Biochemist: Which surface of the target does the binder cover?

Structural biologist: Mostly a face of beta strands, with adjoining loops and a short helical patch, on a NUDIX domain-containing protein from Bacillaceae. All structures and binding outcomes here are computed, not measured.

Biochemist: The target sequence is MQRIANCIIQYEGRILLLKKPRRGWWYLPGGKIIHEELLPDAIKREVYEETGLTVKSPVLRGILTHLVLDEDTYIEKRTMFIFQADSFTGTVNEKSAEGELAWVRVEDLSEMAMDEADRTVIKAVLEKKELLYGTFIYDHRRELQSHKMEFSSNTLS

The starting minibinder, 87 residues long, is HEESEEDFFDEEALEELEREMNEYLRFIFEAIRAHNGDSPSSPKLFPQLLRFAKSTFKDLARVQGLSISDEEIQKLSLRAVLAQLSQ

This is the structural model for those sequences.
């Protein structure tokens, strides 16, 4: 079971994205949660390692579940936690070991080379303050078969 | 007399966490049904859904910084899965 934490970091109408060299795609800063780490600590560590920024009071905004279906059995579950932060300290590392960093205007997301699921999630999180649920079902070849997204009716503060 | 204020605070936090879990599990089960029509009560799915619920419950507790025993996670997860099957 894999757990990933990503952060939407906002500053003056922009969000921070990382372009990874392998695909040339843009991603949210973040990474795998290791050991028994608390999620707020994990996202602060990952963001600092990748960007040089220390986010303040990151807030959970989304929980995305990825399921792999093999025949009639769900054999894999990956959980992605989406945090949002609009305050931070530090200076962006222009040369990250992970790739190129850029502050991208929210209205320019449609032009970015990135996963459509990620683009849709970012827009949803920026639209509403409620917790976003997402479930993505893949076949055994890791091809997306279906997905749904819904805002929680609960307030998890 | 070790009844601490944490008992009341933990109880309220656990109730909120259980509500979040139930809503999230409902959403997951609805997505599975929409995809392939399987019933959550299917003998093949129940153990898988219980494992998913336990993992998800632990993850949500970690999001909120709650320390919850494996025994409590098992109890709450089973209750949540059974609640979905009653629908």
């Amino acid at each position: 079971m894999q757990r990933i934490a990503n952060c939407i970091i906002q500053y003056e109408g922009r969000i921070l994205l990382l372009k990874k060299p392998r695909r040339g795609w843009w991603y949210l800063p973040g990474g795998k949660i290791i050991h028994e780490e608390l999620l707020p600590d994990a996202i602060k560590r990952e963001v600092y390692e990748e960007t040089g920024l220390t986010v303040k009071s990151p807030v959970l905004r989304g929980i995305l579940t990825h399921l792999v279906l093999d025949e009639d059995t769900y054999i894999e579950k990956r959980t992605m936690f989406i945090f949002q932060a609009d305050s931070f300290t530090g200076t962006v590392n222009e040369k990250s070991a992970e790739g190129e960093l850029a502050w991208v205007r929210v209205e320019d997301l449609s032009e970015m080379a990135m996963d459509e699921a990620d683009r849709t999630v970012i827009k949803a999180v920026l639209e509403k303050k409620e917790l976003l649920y997402g479930t993505f079902i893949y076949d055994h070849r890791r091809e997306l078969q279906s997905h749904k997204m819904e805002f929680s009716s609960n307030t998890l503060s | 007399h070790e009844e601490s204020e944490e008992d009341f605070f933990d109880e309220e936090a656990l109730e909120e966490l259980e509500r979040e879990m139930n809503e999230y599990l409902r959403f997951i089960f609805e997505a599975i049904r929409a995809h392939n029509g399987d019933s959550p009560s299917s003998p093949k799915l129940f153990p898988q859904l219980l494992r998913f619920a336990k993992s998800t419950f632990k993850d949500l507790a970690r999001v909120q910084g709650l320390s919850i025993s494996d025994e409590e996670i098992q109890k709450l997860s089973l209750r949540a899965v059974l609640a979905q099957l009653s629908q």

The first step mutates the binder's loop residue Ser39 to Leu. The start has no reliable pose, so the serine has no known partners. Is the mutant a worse binder?

Structural biologist: No, it is predicted to bind far better and becomes the parent sequence, the best so far, on which we build. Leu39 makes no consistent contact with the target, so contacts don't explain the gain.

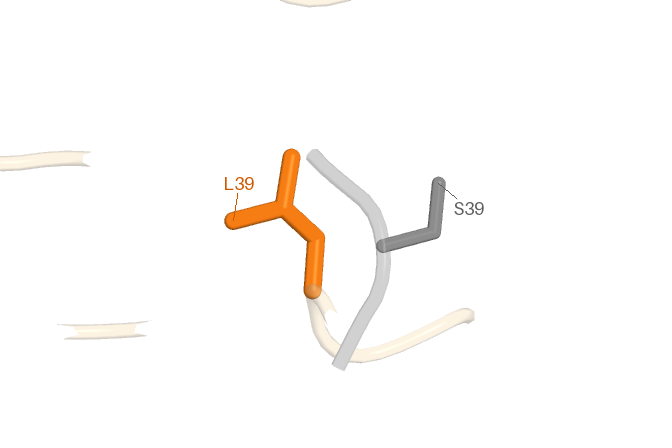
Ser39 to Leu, with the old side chain gray and the new one orange; target residues, blue in close-ups, are too distant to appear here. In every panel, a dashed line is a polar contact in that particular model; a bond that most other predictions lack is treated as absent in the text.

Biochemist: Binder Glu20, in helix 1, lies against target Leu131, Tyr133 and Leu156 and hydrogen-bonds to Tyr133 and Ser152. Can I order Glu20 to Asn without losing binding?

Structural biologist: Yes, predicted binding improves, and we keep it. Asn20 still touches Leu156 and hydrogen-bonds to target Asn154, while binder Glu23 gains a bond to Tyr133. A shorter, neutral residue may leave Glu23 more room.

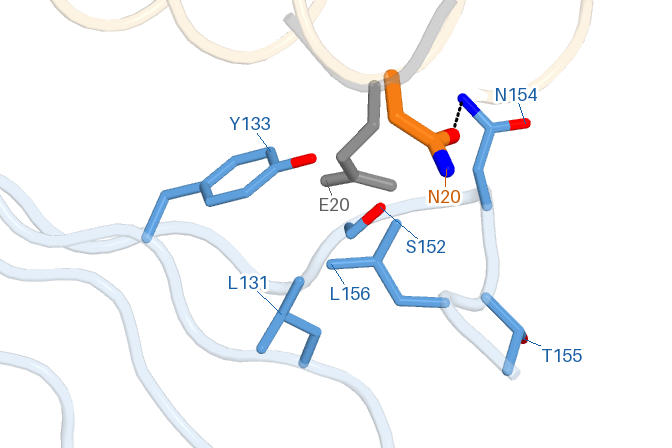
Glu20 to Asn, with target Tyr133, Ser152, Asn154 and Leu156.

Biochemist: Binder Lys58, in helix 2, has no lasting target contact. Does binding go down with Lys58 to Leu?

Structural biologist: Yes, the prediction goes down, so lysine stays. Leucine finds no partner either. Perhaps a positive charge is useful near target Glu36, but the contacts don't establish that.

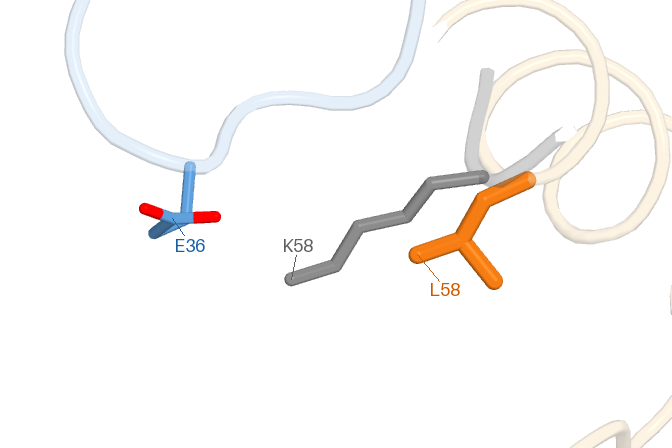
Lys58 to Leu, with target Glu36.

Biochemist: Binder Glu16, in helix 1, only grazes target Thr155. Would Glu16 to Leu be worth keeping?

Structural biologist: No, predicted binding falls sharply, and the binder no longer settles into a reliable pose. So light a contact hardly explains that, though this exposed spot may need a polar residue.

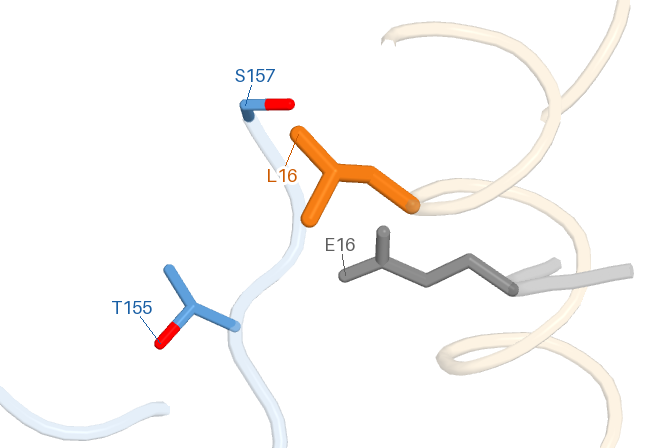
Glu16 to Leu, laid onto the parent's pose, with target Thr155 and Ser157.

Biochemist: Binder Leu49, in helix 2, makes no regular contact with the target. Is Leu49 to Val a worse binder than the parent sequence?

Structural biologist: No, it is predicted to bind about the same, and leucine stays. Valine makes no regular contact either, so trimming this hydrophobic side chain probably matters little.

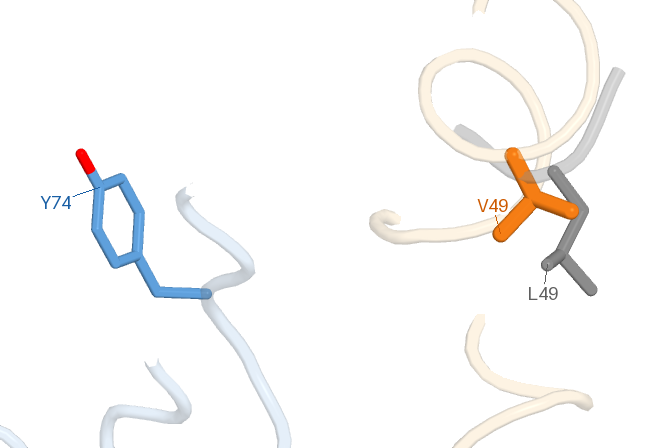
Leu49 to Val, with target Tyr74.

Biochemist: Binder His35, in helix 1, rests on target Ile137 and Gln145 and hydrogen-bonds to Ser146. Is His35 to Tyr safe to order?

Structural biologist: No, binding is expected to drop, so we leave it. Tyrosine keeps that packing and reaches target Leu69, but loses the Ser146 bond. Histidine's compact polar ring seems the better fit.

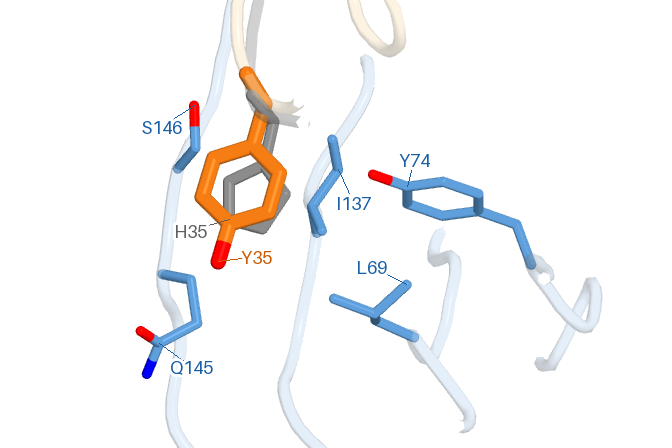
His35 to Tyr, with target Leu69, Ile137, Gln145 and Ser146.

Biochemist: This step combines Glu23 to His and Ser42 to Arg. Binder Glu23, in helix 1, hydrogen-bonds to target Tyr133, Ser152, Ser153 and Asn154, while the loop residue Ser42 touches target Asp72 and Thr73. Does binding fall?

Structural biologist: Yes, steeply in the prediction, and neither is kept. His23 lies against Tyr133 and Ser152 without any of those bonds, and Arg42 has no stable partner. Losing the carboxylate's network is a plausible cause, but the mutations aren't tested separately.

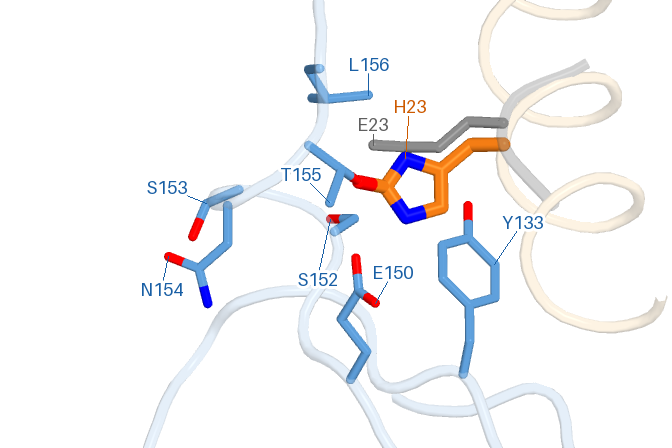
Glu23 to His, with target Tyr133, Ser152, Ser153 and Asn154.

Biochemist: Binder Phe52, in helix 2, sits against target Met1, Thr65 and Lys77. Is Phe52 to Glu worth adopting?

Structural biologist: No, computed binding declines. Glutamate gains a salt bridge to Lys77 and a hydrogen bond to target Tyr74, but leaves Thr65. The new bonds may not repay the cost of taking a charge out of water.

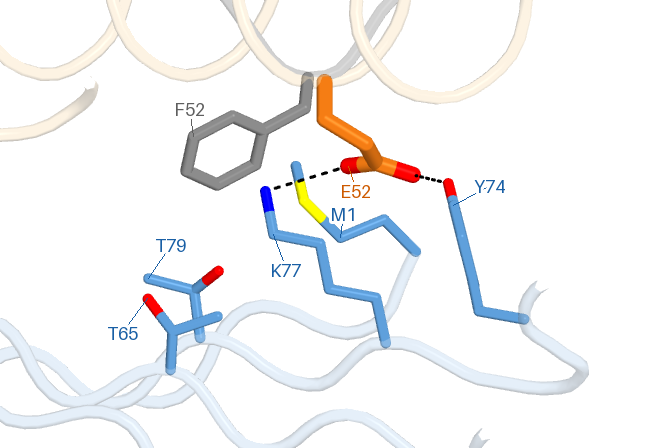
Phe52 to Glu, with target Met1, Thr65, Tyr74 and Lys77.

Biochemist: Now Gln48 to Ala with Arg62 to Gly, both in binder helix 2. Gln48 touches target Tyr74 and hydrogen-bonds to its backbone. Arg62 pairs with target Glu36, rests on Leu38 and lies near Arg3. Is this binder worse?

Structural biologist: No, it is predicted to bind better and becomes the parent sequence. Ala48 just brushes target Ile75, and Gly62 brushes Leu38 and Pro40, while binder His35 gains a hydrogen bond to Tyr74. Relieving repulsion from Arg3 may help, though neither mutation can be credited alone.

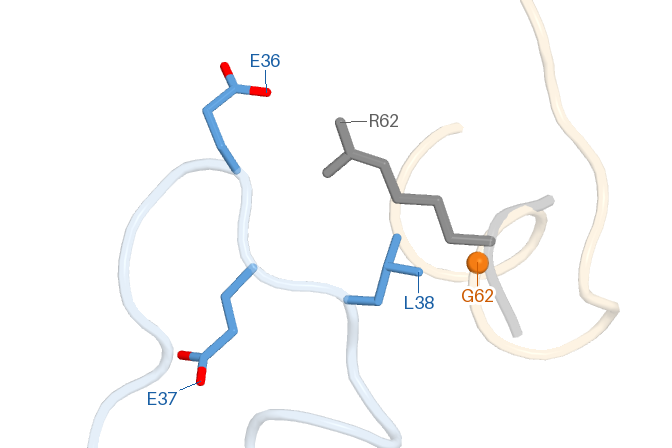
Arg62 to Gly, with target Glu36, Glu37 and Leu38.

Biochemist: Binder Phe27, in helix 1, spreads over target Tyr133, Gly134, Lys148, Met149 and Glu150. Can I order Phe27 to Val without risking binding?

Structural biologist: Yes, binding is expected to improve, and valine is carried forward. It still meets Tyr133, Lys148 and Glu150, while binder Ile28 now reaches target Thr65 and binder Glu30 reaches Lys148. Less bulk probably lets the helix settle against the strands.

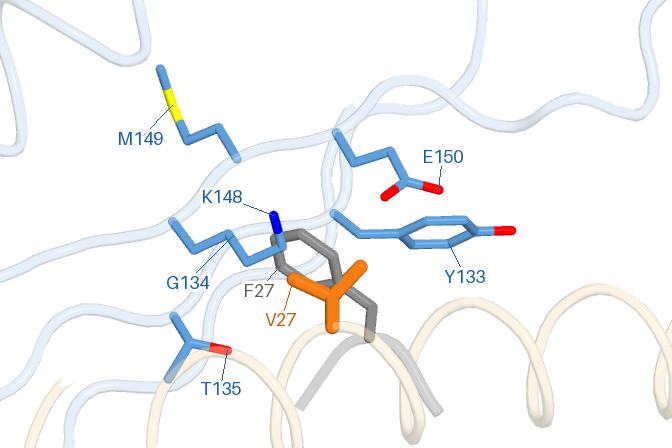
Phe27 to Val, with target Tyr133, Gly134, Lys148, Met149 and Glu150.

Biochemist: Binder Arg26, in helix 1, forms a salt bridge with target Glu150. Does Arg26 to Lys lower binding?

Structural biologist: No, the prediction stays level, and arginine remains. Lysine only skims Glu150, which suggests that keeping the charge is enough, or that the bridge adds little.

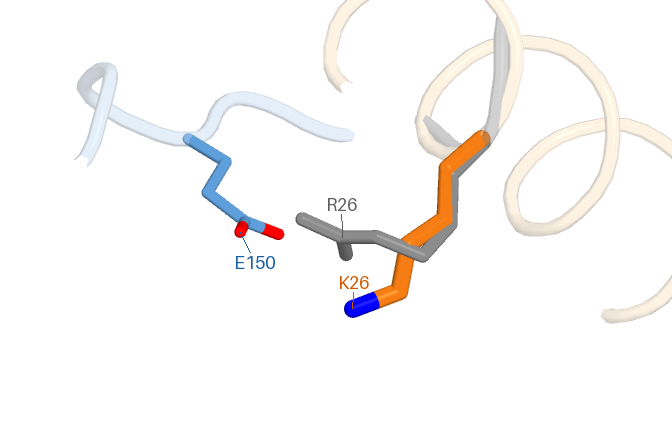
Arg26 to Lys, with target Glu150.

Biochemist: Take Glu23 to Lys, Val27 to Ala and Leu45 to Phe together. Binder Glu23 has its hydrogen bonds, Val27 meets target Tyr133, Lys148 and Glu150, and Leu45, in helix 2, touches target Tyr74. Are they worth keeping?

Structural biologist: No, predicted binding declines. Lys23 touches Tyr133 without hydrogen bonding, Ala27 loses Lys148, and Phe45 scarcely reaches target Thr73. Any could contribute, though replacing Glu23 again accompanies a loss.

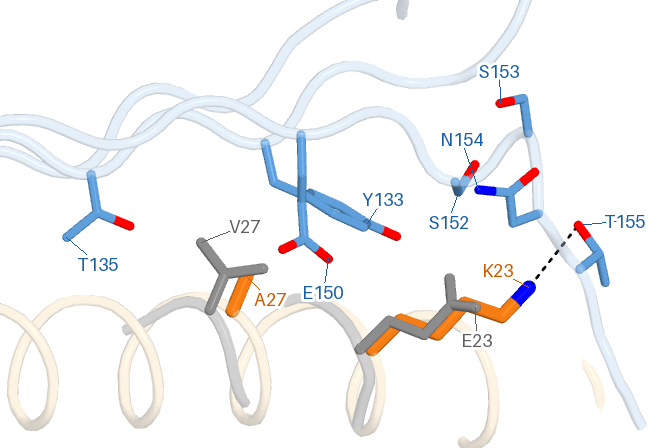
Glu23 to Lys and Val27 to Ala, with target Tyr133, Glu150, Ser152 and Asn154.

Biochemist: In binder helix 2, Phe52 now rests on target Thr65, and Leu60 on target Ile63. Do Phe52 to Tyr and Leu60 to Phe make a worse binder?

Structural biologist: Yes, far worse by prediction, so both are dropped. Tyr52 hydrogen-bonds to Thr65 and touches target Met1 and Glu76, and Phe60 stays on Ile63, but binder Glu23 loses its Tyr133 bond. Extra bulk at either position may shift the binder.

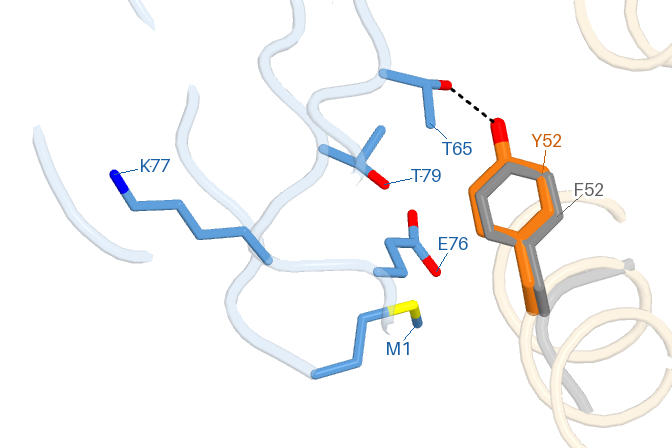
Phe52 to Tyr, with target Met1, Thr65 and Glu76.

Biochemist: Binder Val27 still lies against target Tyr133, Lys148 and Glu150. Can I safely order Val27 to Ile?

Structural biologist: No, binding is expected to drop, and valine stays. Isoleucine has the same partners, but the bond from binder Glu23 to Tyr133 disappears. As with phenylalanine, anything larger than valine seems to crowd this spot.

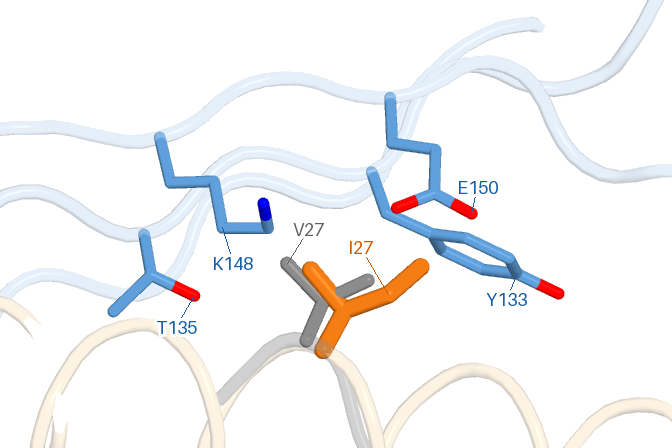
Val27 to Ile, with target Tyr133, Lys148 and Glu150.

Biochemist: Consider Asn20 to Ala, Phe52 to His and Val63 to Leu. Binder Asn20 hydrogen-bonds to target Tyr133 and Asn154, Phe52 rests on target Thr65, and Val63, in helix 2, touches target Leu39 and Leu60. Does binding go down?

Structural biologist: No, predicted binding rises, and all are kept. Ala20 sits against target Leu156. His52 hydrogen-bonds to target Thr65 and Thr79 and touches Met1 and Glu76. Leu63 extends its packing to target Pro40 and Phe83. A small polar ring plausibly suits the threonines, and leucine the hydrophobic patch, but their shares can't be separated.

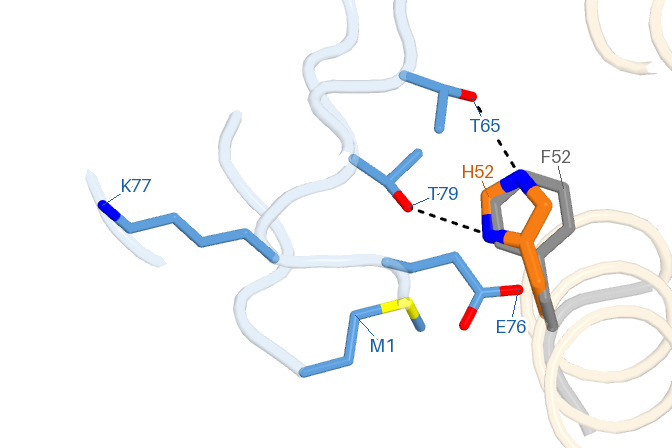
Phe52 to His, with target Met1, Thr65, Glu76 and Thr79.

Biochemist: Which design is best overall?

Structural biologist: That one, with a confident modelled interface and far better predicted binding than the start. It carries Ala20, Val27, Leu39, Ala48, His52, Gly62 and Leu63, and reads HEESEEDFFDEEALEELERAMNEYLRVIFEAIRAHNGDLPSSPKLFPALLRHAKSTFKDLAGLQGLSISDEEIQKLSLRAVLAQLSQ

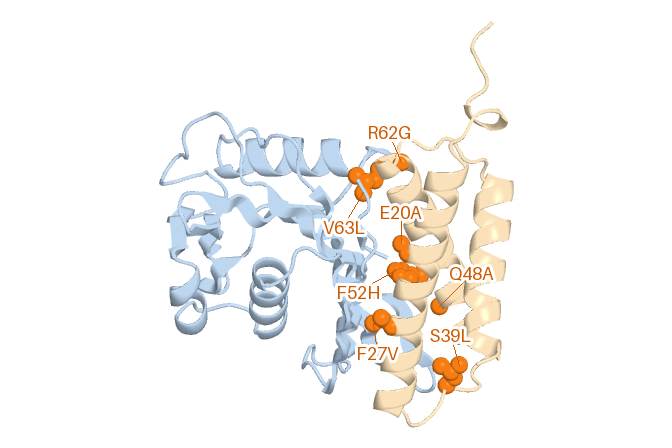
The final complex, with the target pale blue, the binder pale orange and side chains that differ from the start as orange spheres.

Biochemist: So what does this target want from a binder?

Structural biologist: On binder helix 1, the predictions favor a small residue at 20, Glu23 bonding to target Tyr133 and Ser152, valine at 27, and His35 bonding to target Ser146. Binder Tyr24 adds a hydrogen bond to target Thr65, and either arginine or lysine serves at 26.

On helix 2, the favored design sets His52 between the target's threonines, with binder Leu60 and Leu63 covering the hydrophobic surface around target Ile63, Phe81 and Phe83. Binder Lys58 and Asp59 pair with target Glu36 and Arg3. Small residues at 48 and 62 are favored as a pair, and so is leucine at 39, without a clear structural reason.

The predictions argue against leucine at 16 or 58, tyrosine at 35, glutamate at 52 and extra bulk at 27. Less certainly, since those steps combine mutations, they also argue against replacing Glu23 or enlarging 52 and 60 together.